# Changes to a minibinder against Brockia lithotrophica FliJ

The target is the flagellar protein FliJ from Brockia lithotrophica.

Target sequence: MNRWYRLEHLAHVESLVRAGELRSLRDWAERLEDDLTRLLEEKHRTEYALTRTGPGTVLDMQTAYSYLAELRGTAQALAGRLEEARRRAEEAEEAVREKRTERERYRVLLGWEAERVRRETLRREQGEIDALAVRFVRMRSPGADSET

Starting binder sequence: VKEEQLDEFIEKVEGIVKILNDTAEDVDDADDDDDDDDGGDFLASIRVRDAIQDSKSFVRSLLKQIIEKLKEVLAE

A model of the two together, with the target as the first chain:
């Protein structure tokens, strides 16, 4: 009797897991985009400083180039992670829609079951009333009163 | 009795999911820093955020497995 209720509830819980996953992936992708933008700005700023600053020590130049290499490597890693986050977000979005649709189907089935039970109860009560009316007619006397 | 325990368990799983979703958001906000420090601190914060994302993904994977087990029980 209540299996549609449990399935509807479980589909809701599953949709919450998927929605949280989707939000987390979208937030992560947004942060990765911001990080990548800031990282590229830092790279350009460092490159510009190198072209404007007169020669320092060889160690200062080596430190700057090592930093630029690290920034470029991190940017490449972030771009890869961003693409993966977007792909996983698309998959999570589809899952959210699927689970919400599944939940709605169970809601409809739950409503049909409740309406069916209500109709059966009403039919049973009407049958009991009709049986009582027939008994009164037989006990008292034949009459048209049983037709109302 | 068994069905009543099952309903209670599903509600507990739902509560855990809601806490996870709220906690994951709070942790992200705590790590959202507008710091203009050098690239070292910036790169370290990226690695911390990656580790946090991995942890969130792992916990959600466990919850998906629990939900699948519950579906199997309900199919009986």

All structures here are predicted, and every binding outcome is inferred from them, with nothing measured.

1. With the starting binder as the baseline, the first change is leucine in place of Thr23. Predicted binding is about the same, and the baseline stays. Neither side chain at this position in the binder's first helix makes a consistent contact with the target, so the added hydrophobic surface has no evident partner.

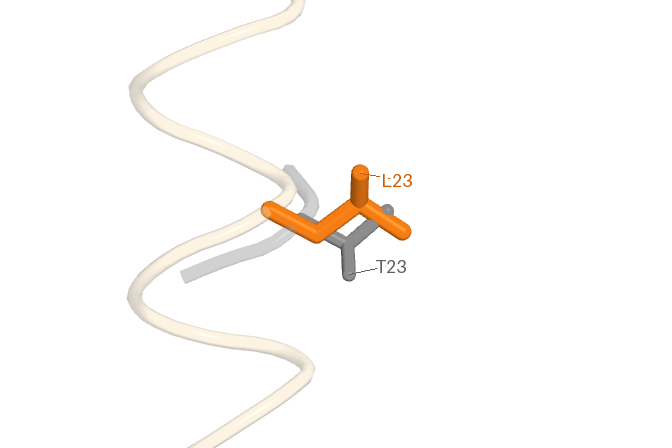
Leucine (orange) in place of binder Thr23 (gray), with no target residue near enough to be drawn in blue. In every panel, a dashed line is a polar contact in that particular model; some don't hold up in repeat predictions, and the text doesn't count them.

2. Methionine goes in place of Asp28. The predicted effect is neutral, and the change is not kept. The aspartate, in the first helix, forms a salt bridge with target Arg31 but also lies near the like charge of target Asp27. Methionine holds no regular contact, so an attraction and a repulsion may be leaving together. Elsewhere, binder Lys71 gains a salt bridge to target Glu102, and binder Leu74 a backbone hydrogen bond to target Arg3.

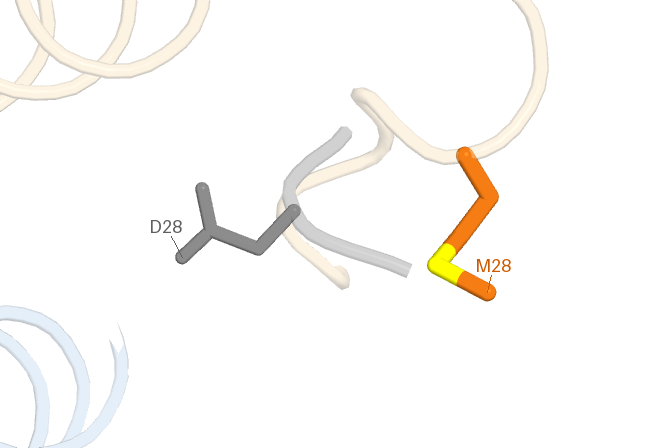
Methionine in place of binder Asp28, with the old binder laid onto the new pose and no target residue near enough to draw.

3. This step puts phenylalanine in place of Glu11 and lysine in place of Val17. The pair is predicted to weaken binding greatly and is dropped. In the baseline's first helix, Glu11 only grazes target His9, while Val17 rests against target Leu16 and Val17. The variant cannot be placed reliably, so its contacts are unknown. Forcing a charge against that hydrophobic patch is a plausible cause, though the phenylalanine may contribute.

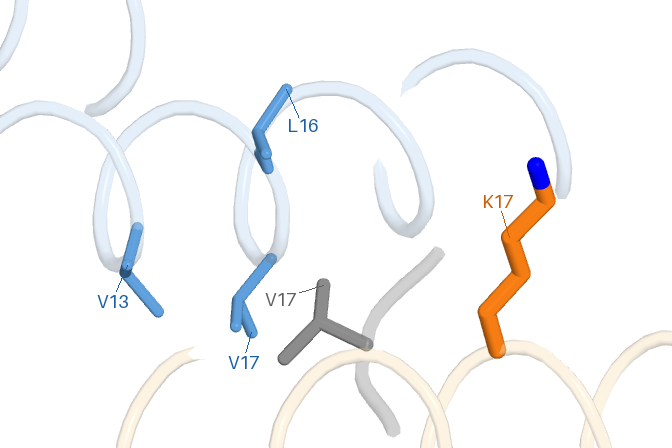
Lysine in place of binder Val17, with the variant laid onto the earlier pose beside target Val13, Leu16 and Val17.

4. Histidine goes in place of Glu14, and isoleucine in place of Phe42. In silico the variant is level with the baseline, which stays. Binder His14 preserves the glutamate's hydrogen bond to target His9 and its contact with target Val13. In the second helix, Ile42 still meets target Arg38 and Leu39 but no longer Asp35. Binder Lys18 also loses target Leu16. The retained contacts appear to be sufficient.

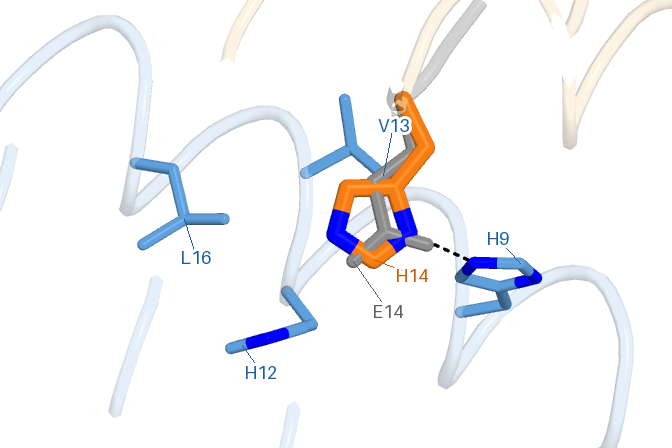
Histidine in place of binder Glu14, with target His9, His12, Val13 and Leu16.

5. Next come asparagine in place of Lys56 and glutamate in place of Lys71. The predicted effect is strongly negative, and neither is kept. In the baseline's second helix, Lys56 sits near the like charge of target Arg31. Binder Lys71 touches target Leu10 and forms a salt bridge with target Glu14, close to target Lys99. No dependable pose emerges for the variant. Reversing the charge at 71 could turn the salt bridge into a repulsion, but the two changes are not tested apart.

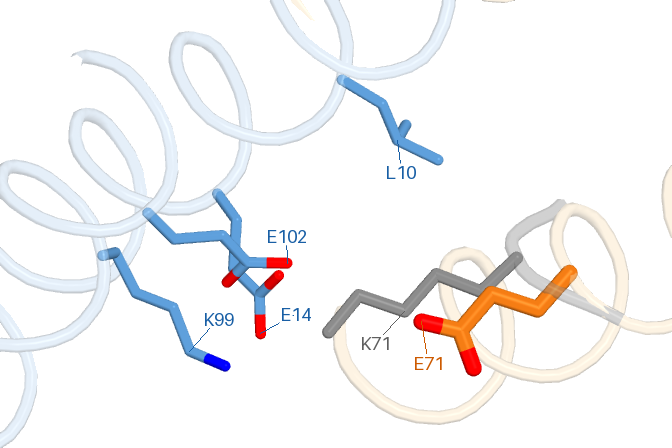
Glutamate in place of binder Lys71, with the variant laid onto the earlier pose beside target Leu10, Glu14, Lys99 and Glu102.

6. Aspartate in place of Glu11 leaves predicted binding essentially unchanged, and the baseline stands. Both acids merely brush target His9, so shortening the side chain probably has little to disturb. Binder Lys71 picks up a salt bridge to target Glu102 without evident benefit.

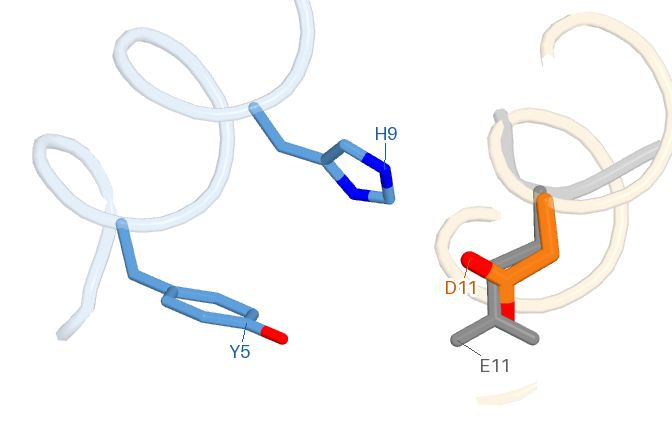
Aspartate in place of binder Glu11, with target Tyr5 and His9.

7. The changes are aspartate in place of Glu3 and phenylalanine in place of Lys64. Together they are neutral in silico and are set aside. Binder Asp3 keeps the salt bridge to target Arg6. Binder Phe64 lies against target Val17 and Arg18 as the lysine does, shedding both a salt bridge to target Glu21 and a like-charge encounter with Arg18, which may offset each other. Binder Asp7 and Lys18 lose their packing against target Arg6 and Leu16 respectively, and binder Asp28 loses its salt bridge to target Arg31.

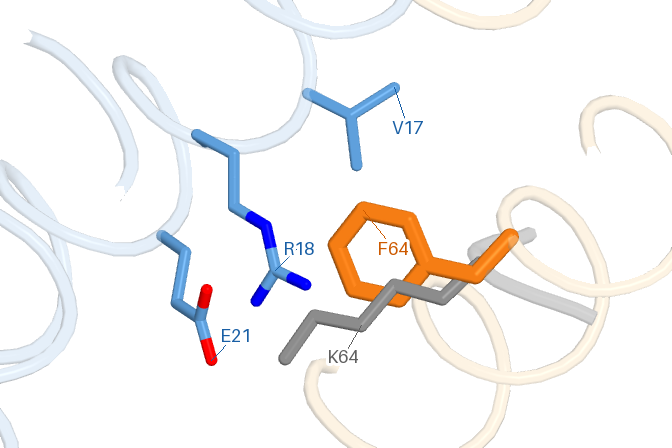
Phenylalanine in place of binder Lys64, with target Val17, Arg18 and Glu21.

8. Lysine goes in place of Ile67. The variant underperforms by a wide margin in silico and is dropped. The isoleucine, in the second helix, nestles against target Leu10, Val13 and Glu14. Lysine still reaches Leu10 and forms a salt bridge with Glu14, but it loses Val13 and brings its charge near target Lys99. Farther away, binder Phe42 and Arg49 lose interactions with target Asp35, and binder Ser57 loses its hydrogen bond to target Arg88. This suggests that hydrophobic packing at 67 helps seat the whole helix, and that a salt bridge cannot replace it.

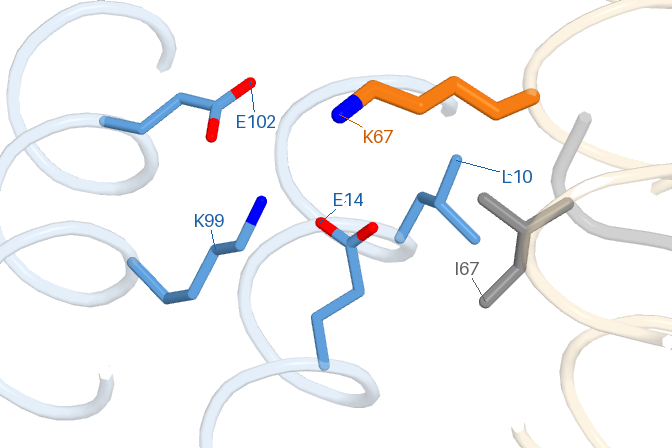
Lysine in place of binder Ile67, with the old binder laid onto the new pose beside target Leu10, Glu14, Lys99 and Glu102.

9. Phenylalanine goes in place of Arg60. The change is predicted to strengthen binding, and this design becomes the baseline. The arginine, midway along the second helix, lies over target Gly20 and Glu21 and hydrogen bonds to the Gly20 backbone. Phenylalanine gives up that bond, covers the same residues and extends to target Ser24. Glycine leaves a shallow hollow on a helix, which a flat ring may fill better than a flexible, charged chain. Binder Leu43 also gains contact with target Leu71, and salt bridges form from binder Arg47 to target Glu70 and from binder Asp54 to target Arg81. Binder Lys64 loses touch with target Val17.

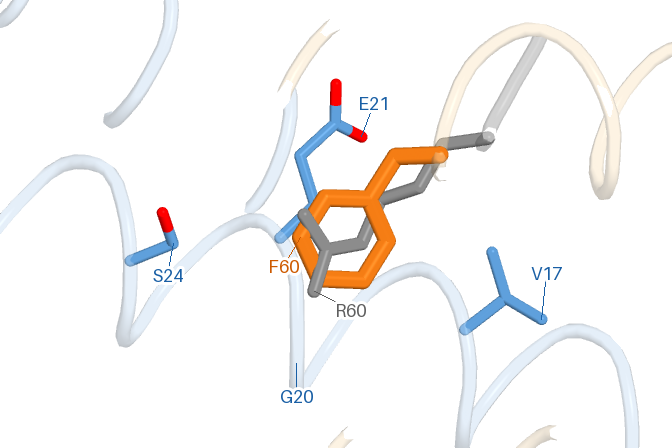
Phenylalanine in place of binder Arg60, with target Val17, Gly20, Glu21 and Ser24.

10. On the Phe60 baseline, glutamine goes in place of Glu25 and arginine in place of Lys64. Predicted binding holds steady, so neither is carried forward. Binder Gln25 only skims target Arg23, where the glutamate has a salt bridge. Binder Arg64 reproduces the lysine's arrangement, pairing with target Glu21 while lying against target Arg18, and binder Asp28 gains a backbone hydrogen bond to target Arg31. The salt bridge at 25 seems dispensable, at least in this combination.

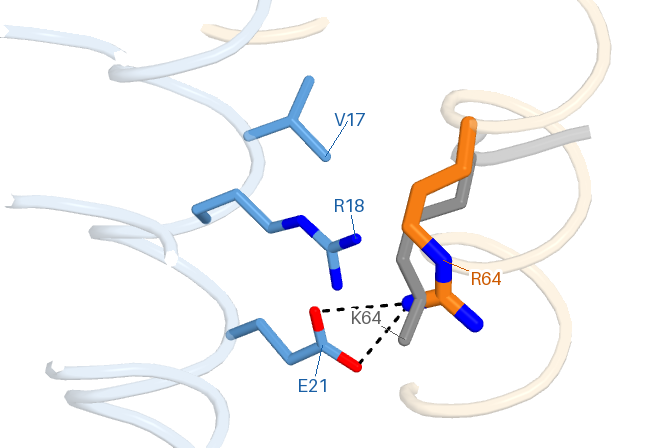
Arginine in place of binder Lys64, with target Val17, Arg18 and Glu21.

11. This step puts methionine in place of Glu3 and tyrosine in place of Asp32. The predicted effect is negligible, and the baseline remains. Binder Met3 leans on target Arg6 as the glutamate does, suggesting that an acid is not essential there. Position 32 has no lasting contact with the target in either form.

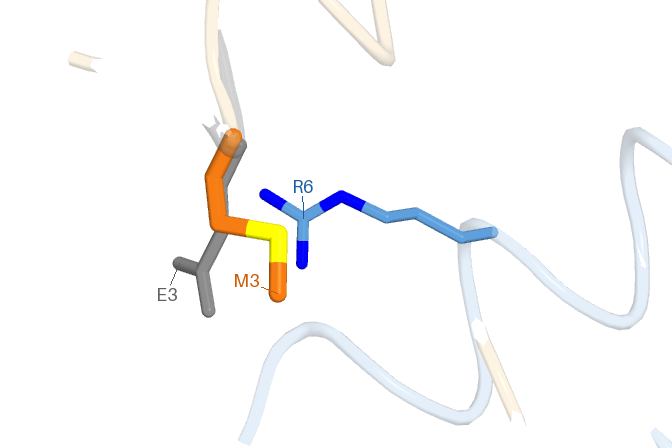
Methionine in place of binder Glu3, with target Arg6.

12. The changes are phenylalanine in place of Leu20 and aspartate in place of Ser57. The variant outperforms the baseline in silico and replaces it. In the second helix, the serine's hydrogen bond to target Arg88 becomes a salt bridge from Asp57. Neither residue at binder position 20 consistently meets the target. Binder Arg49 and Asp50 both settle against target Trp28, while binder Arg47 loses its bridge to target Glu70. The new charge pair is the more direct explanation, but Phe20 could act through the binder's own packing, and neither change is isolated.

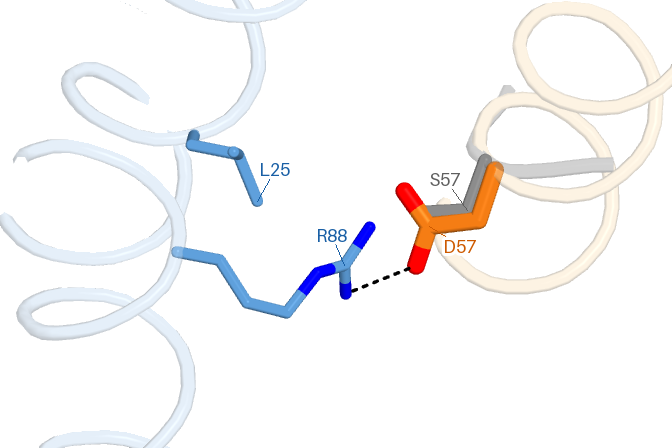
Aspartate in place of binder Ser57, with target Leu25 and Arg88.

13. With Phe20, Asp57 and Phe60 in the baseline, aspartate goes in place of Glu3 and isoleucine in place of Leu74. Predicted binding is much the same, and the pair is not kept. The shorter acid again holds the salt bridge to target Arg6. Binder Ile74 retains target Arg6 and Leu7 and adds Arg3, while binder Lys71 gains contact with target Leu10. Both changes conserve side-chain chemistry, which probably explains their tolerance.

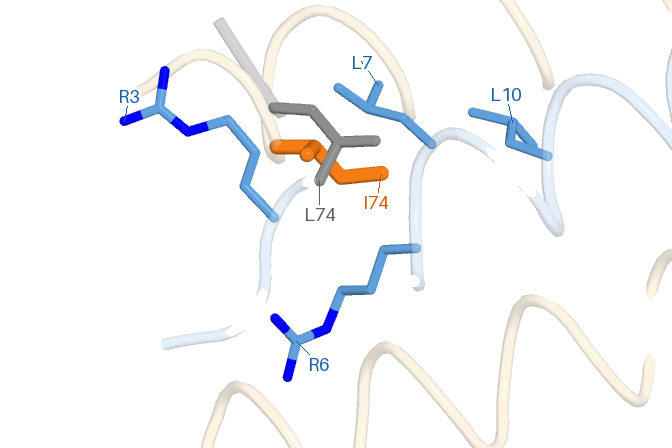
Isoleucine in place of binder Leu74, with target Arg3, Arg6, Leu7 and Leu10.

14. Methionine in place of Asp28 is tried on the current baseline. The predicted effect is again neutral, so the aspartate stays. The change removes a negative charge near target Asp27, and the methionine makes only glancing contact with target Arg31. That repulsion apparently costs little.

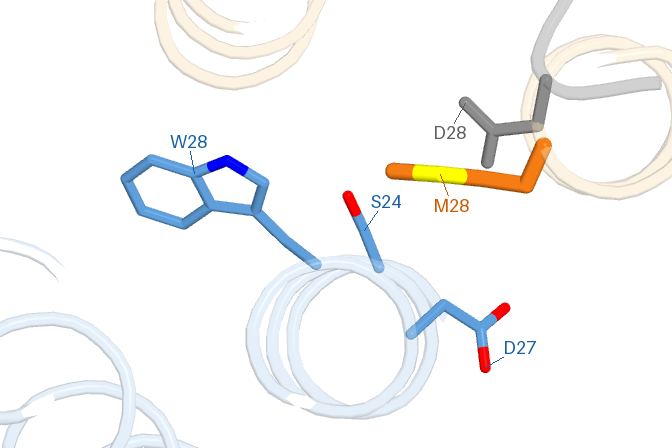
Methionine in place of binder Asp28, with target Ser24, Asp27 and Trp28.

15. Histidine goes in place of Glu14, this time alone. It roughly matches the baseline in silico and is not adopted. The glutamate here hydrogen bonds to target His9 and His12. Histidine keeps the His9 bond and the contact with target Val13 but gives up His12, so that bond appears optional. Binder Leu6 and Lys18 lose contact with target Arg6 and Leu16 respectively.

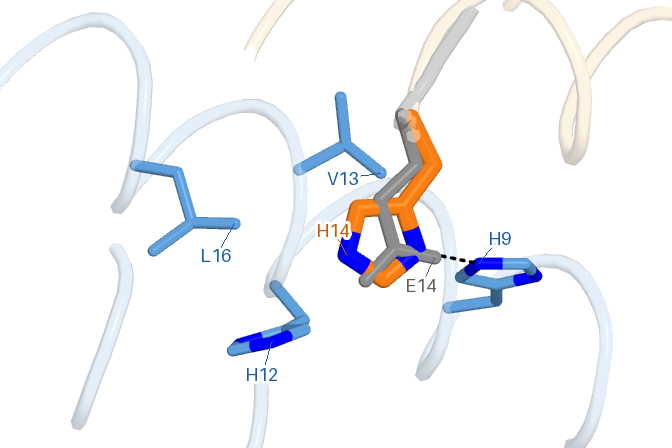
Histidine in place of binder Glu14, beside target His9, His12, Val13 and Leu16.

16. Next come methionine in place of Asp28 and leucine in place of Ala75. There is no appreciable shift in predicted binding, and the baseline stands. Binder Met28 now lies against target Arg31 and makes a backbone hydrogen bond with it. Near the binder's C terminus, where alanine has no regular partner, Leu75 reaches target Leu7 and makes a backbone hydrogen bond with target Arg3. The contacts do not explain why these additions bring no gain.

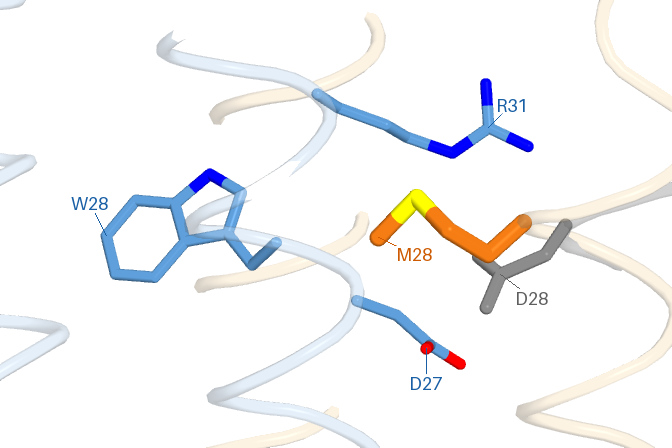
Methionine in place of binder Asp28, with target Asp27, Trp28 and Arg31.

17. Leucine goes in place of Glu11, and valine in place of Glu14. The pair is predicted to weaken binding and is dropped. Binder Leu11 keeps the contact with target His9, and Val14 keeps target Val13, but valine's side chain cannot make the hydrogen bonds to target His9 and His12. Binder Leu74 also loses target Leu7. Since histidine at 14 keeps the His9 bond and is tolerated, losing polar bonding there is a likely cause, although Leu11 cannot be cleared.

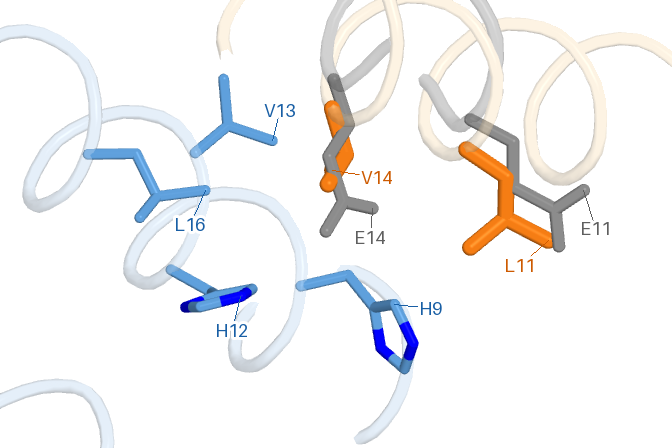
Valine in place of binder Glu14 and leucine in place of binder Glu11, with target His9, His12, Val13 and Leu16.

The best design overall comes from step 12. It outperforms the starting binder in silico and carries phenylalanine in place of Leu20, aspartate in place of Ser57 and phenylalanine in place of Arg60.

Final binder sequence: VKEEQLDEFIEKVEGIVKIFNDTAEDVDDADDDDDDDDGGDFLASIRVRDAIQDSKDFVFSLLKQIIEKLKEVLAE

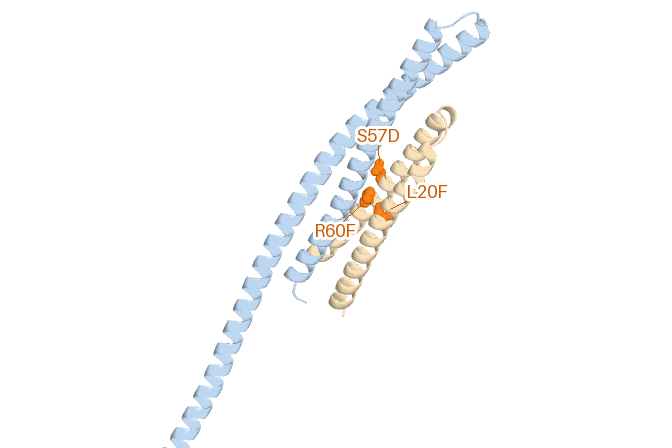
The whole final complex, with the target in pale blue, the binder in pale orange and the side chains that differ from the start as orange spheres.

The predictions favor a binder whose two helices cover target Leu10, Val13, Leu16 and Val17 with hydrophobic side chains. Binder Ile67 has the clearest support in this role, and binder Val17 is implicated by a paired change. An aromatic ring at binder position 60, over target Gly20, Glu21 and Ser24, is preferred to arginine. Binder Phe42, Leu43 and Ile46 extend the modelled interface to target Leu39, Leu71 and Leu78, though of these only position 42 is varied.

Among polar contacts, the predictions favor aspartate at binder position 57 facing target Arg88, with the caveat that it is only tested alongside Phe20. They also appear to favor a side chain at 14 that can hydrogen bond to target His9, whether glutamate or histidine, and a positive charge at 71 facing target Glu14.

The main thing to avoid is lysine at binder position 67. Lysine at 17, glutamate at 71 and valine at 14 are also suspect, each on the evidence of a paired change. The changes tried at binder positions 3, 23, 25, 28, 32, 42, 64, 74 and 75 leave predicted binding about level, even where they add contacts or remove a repulsion.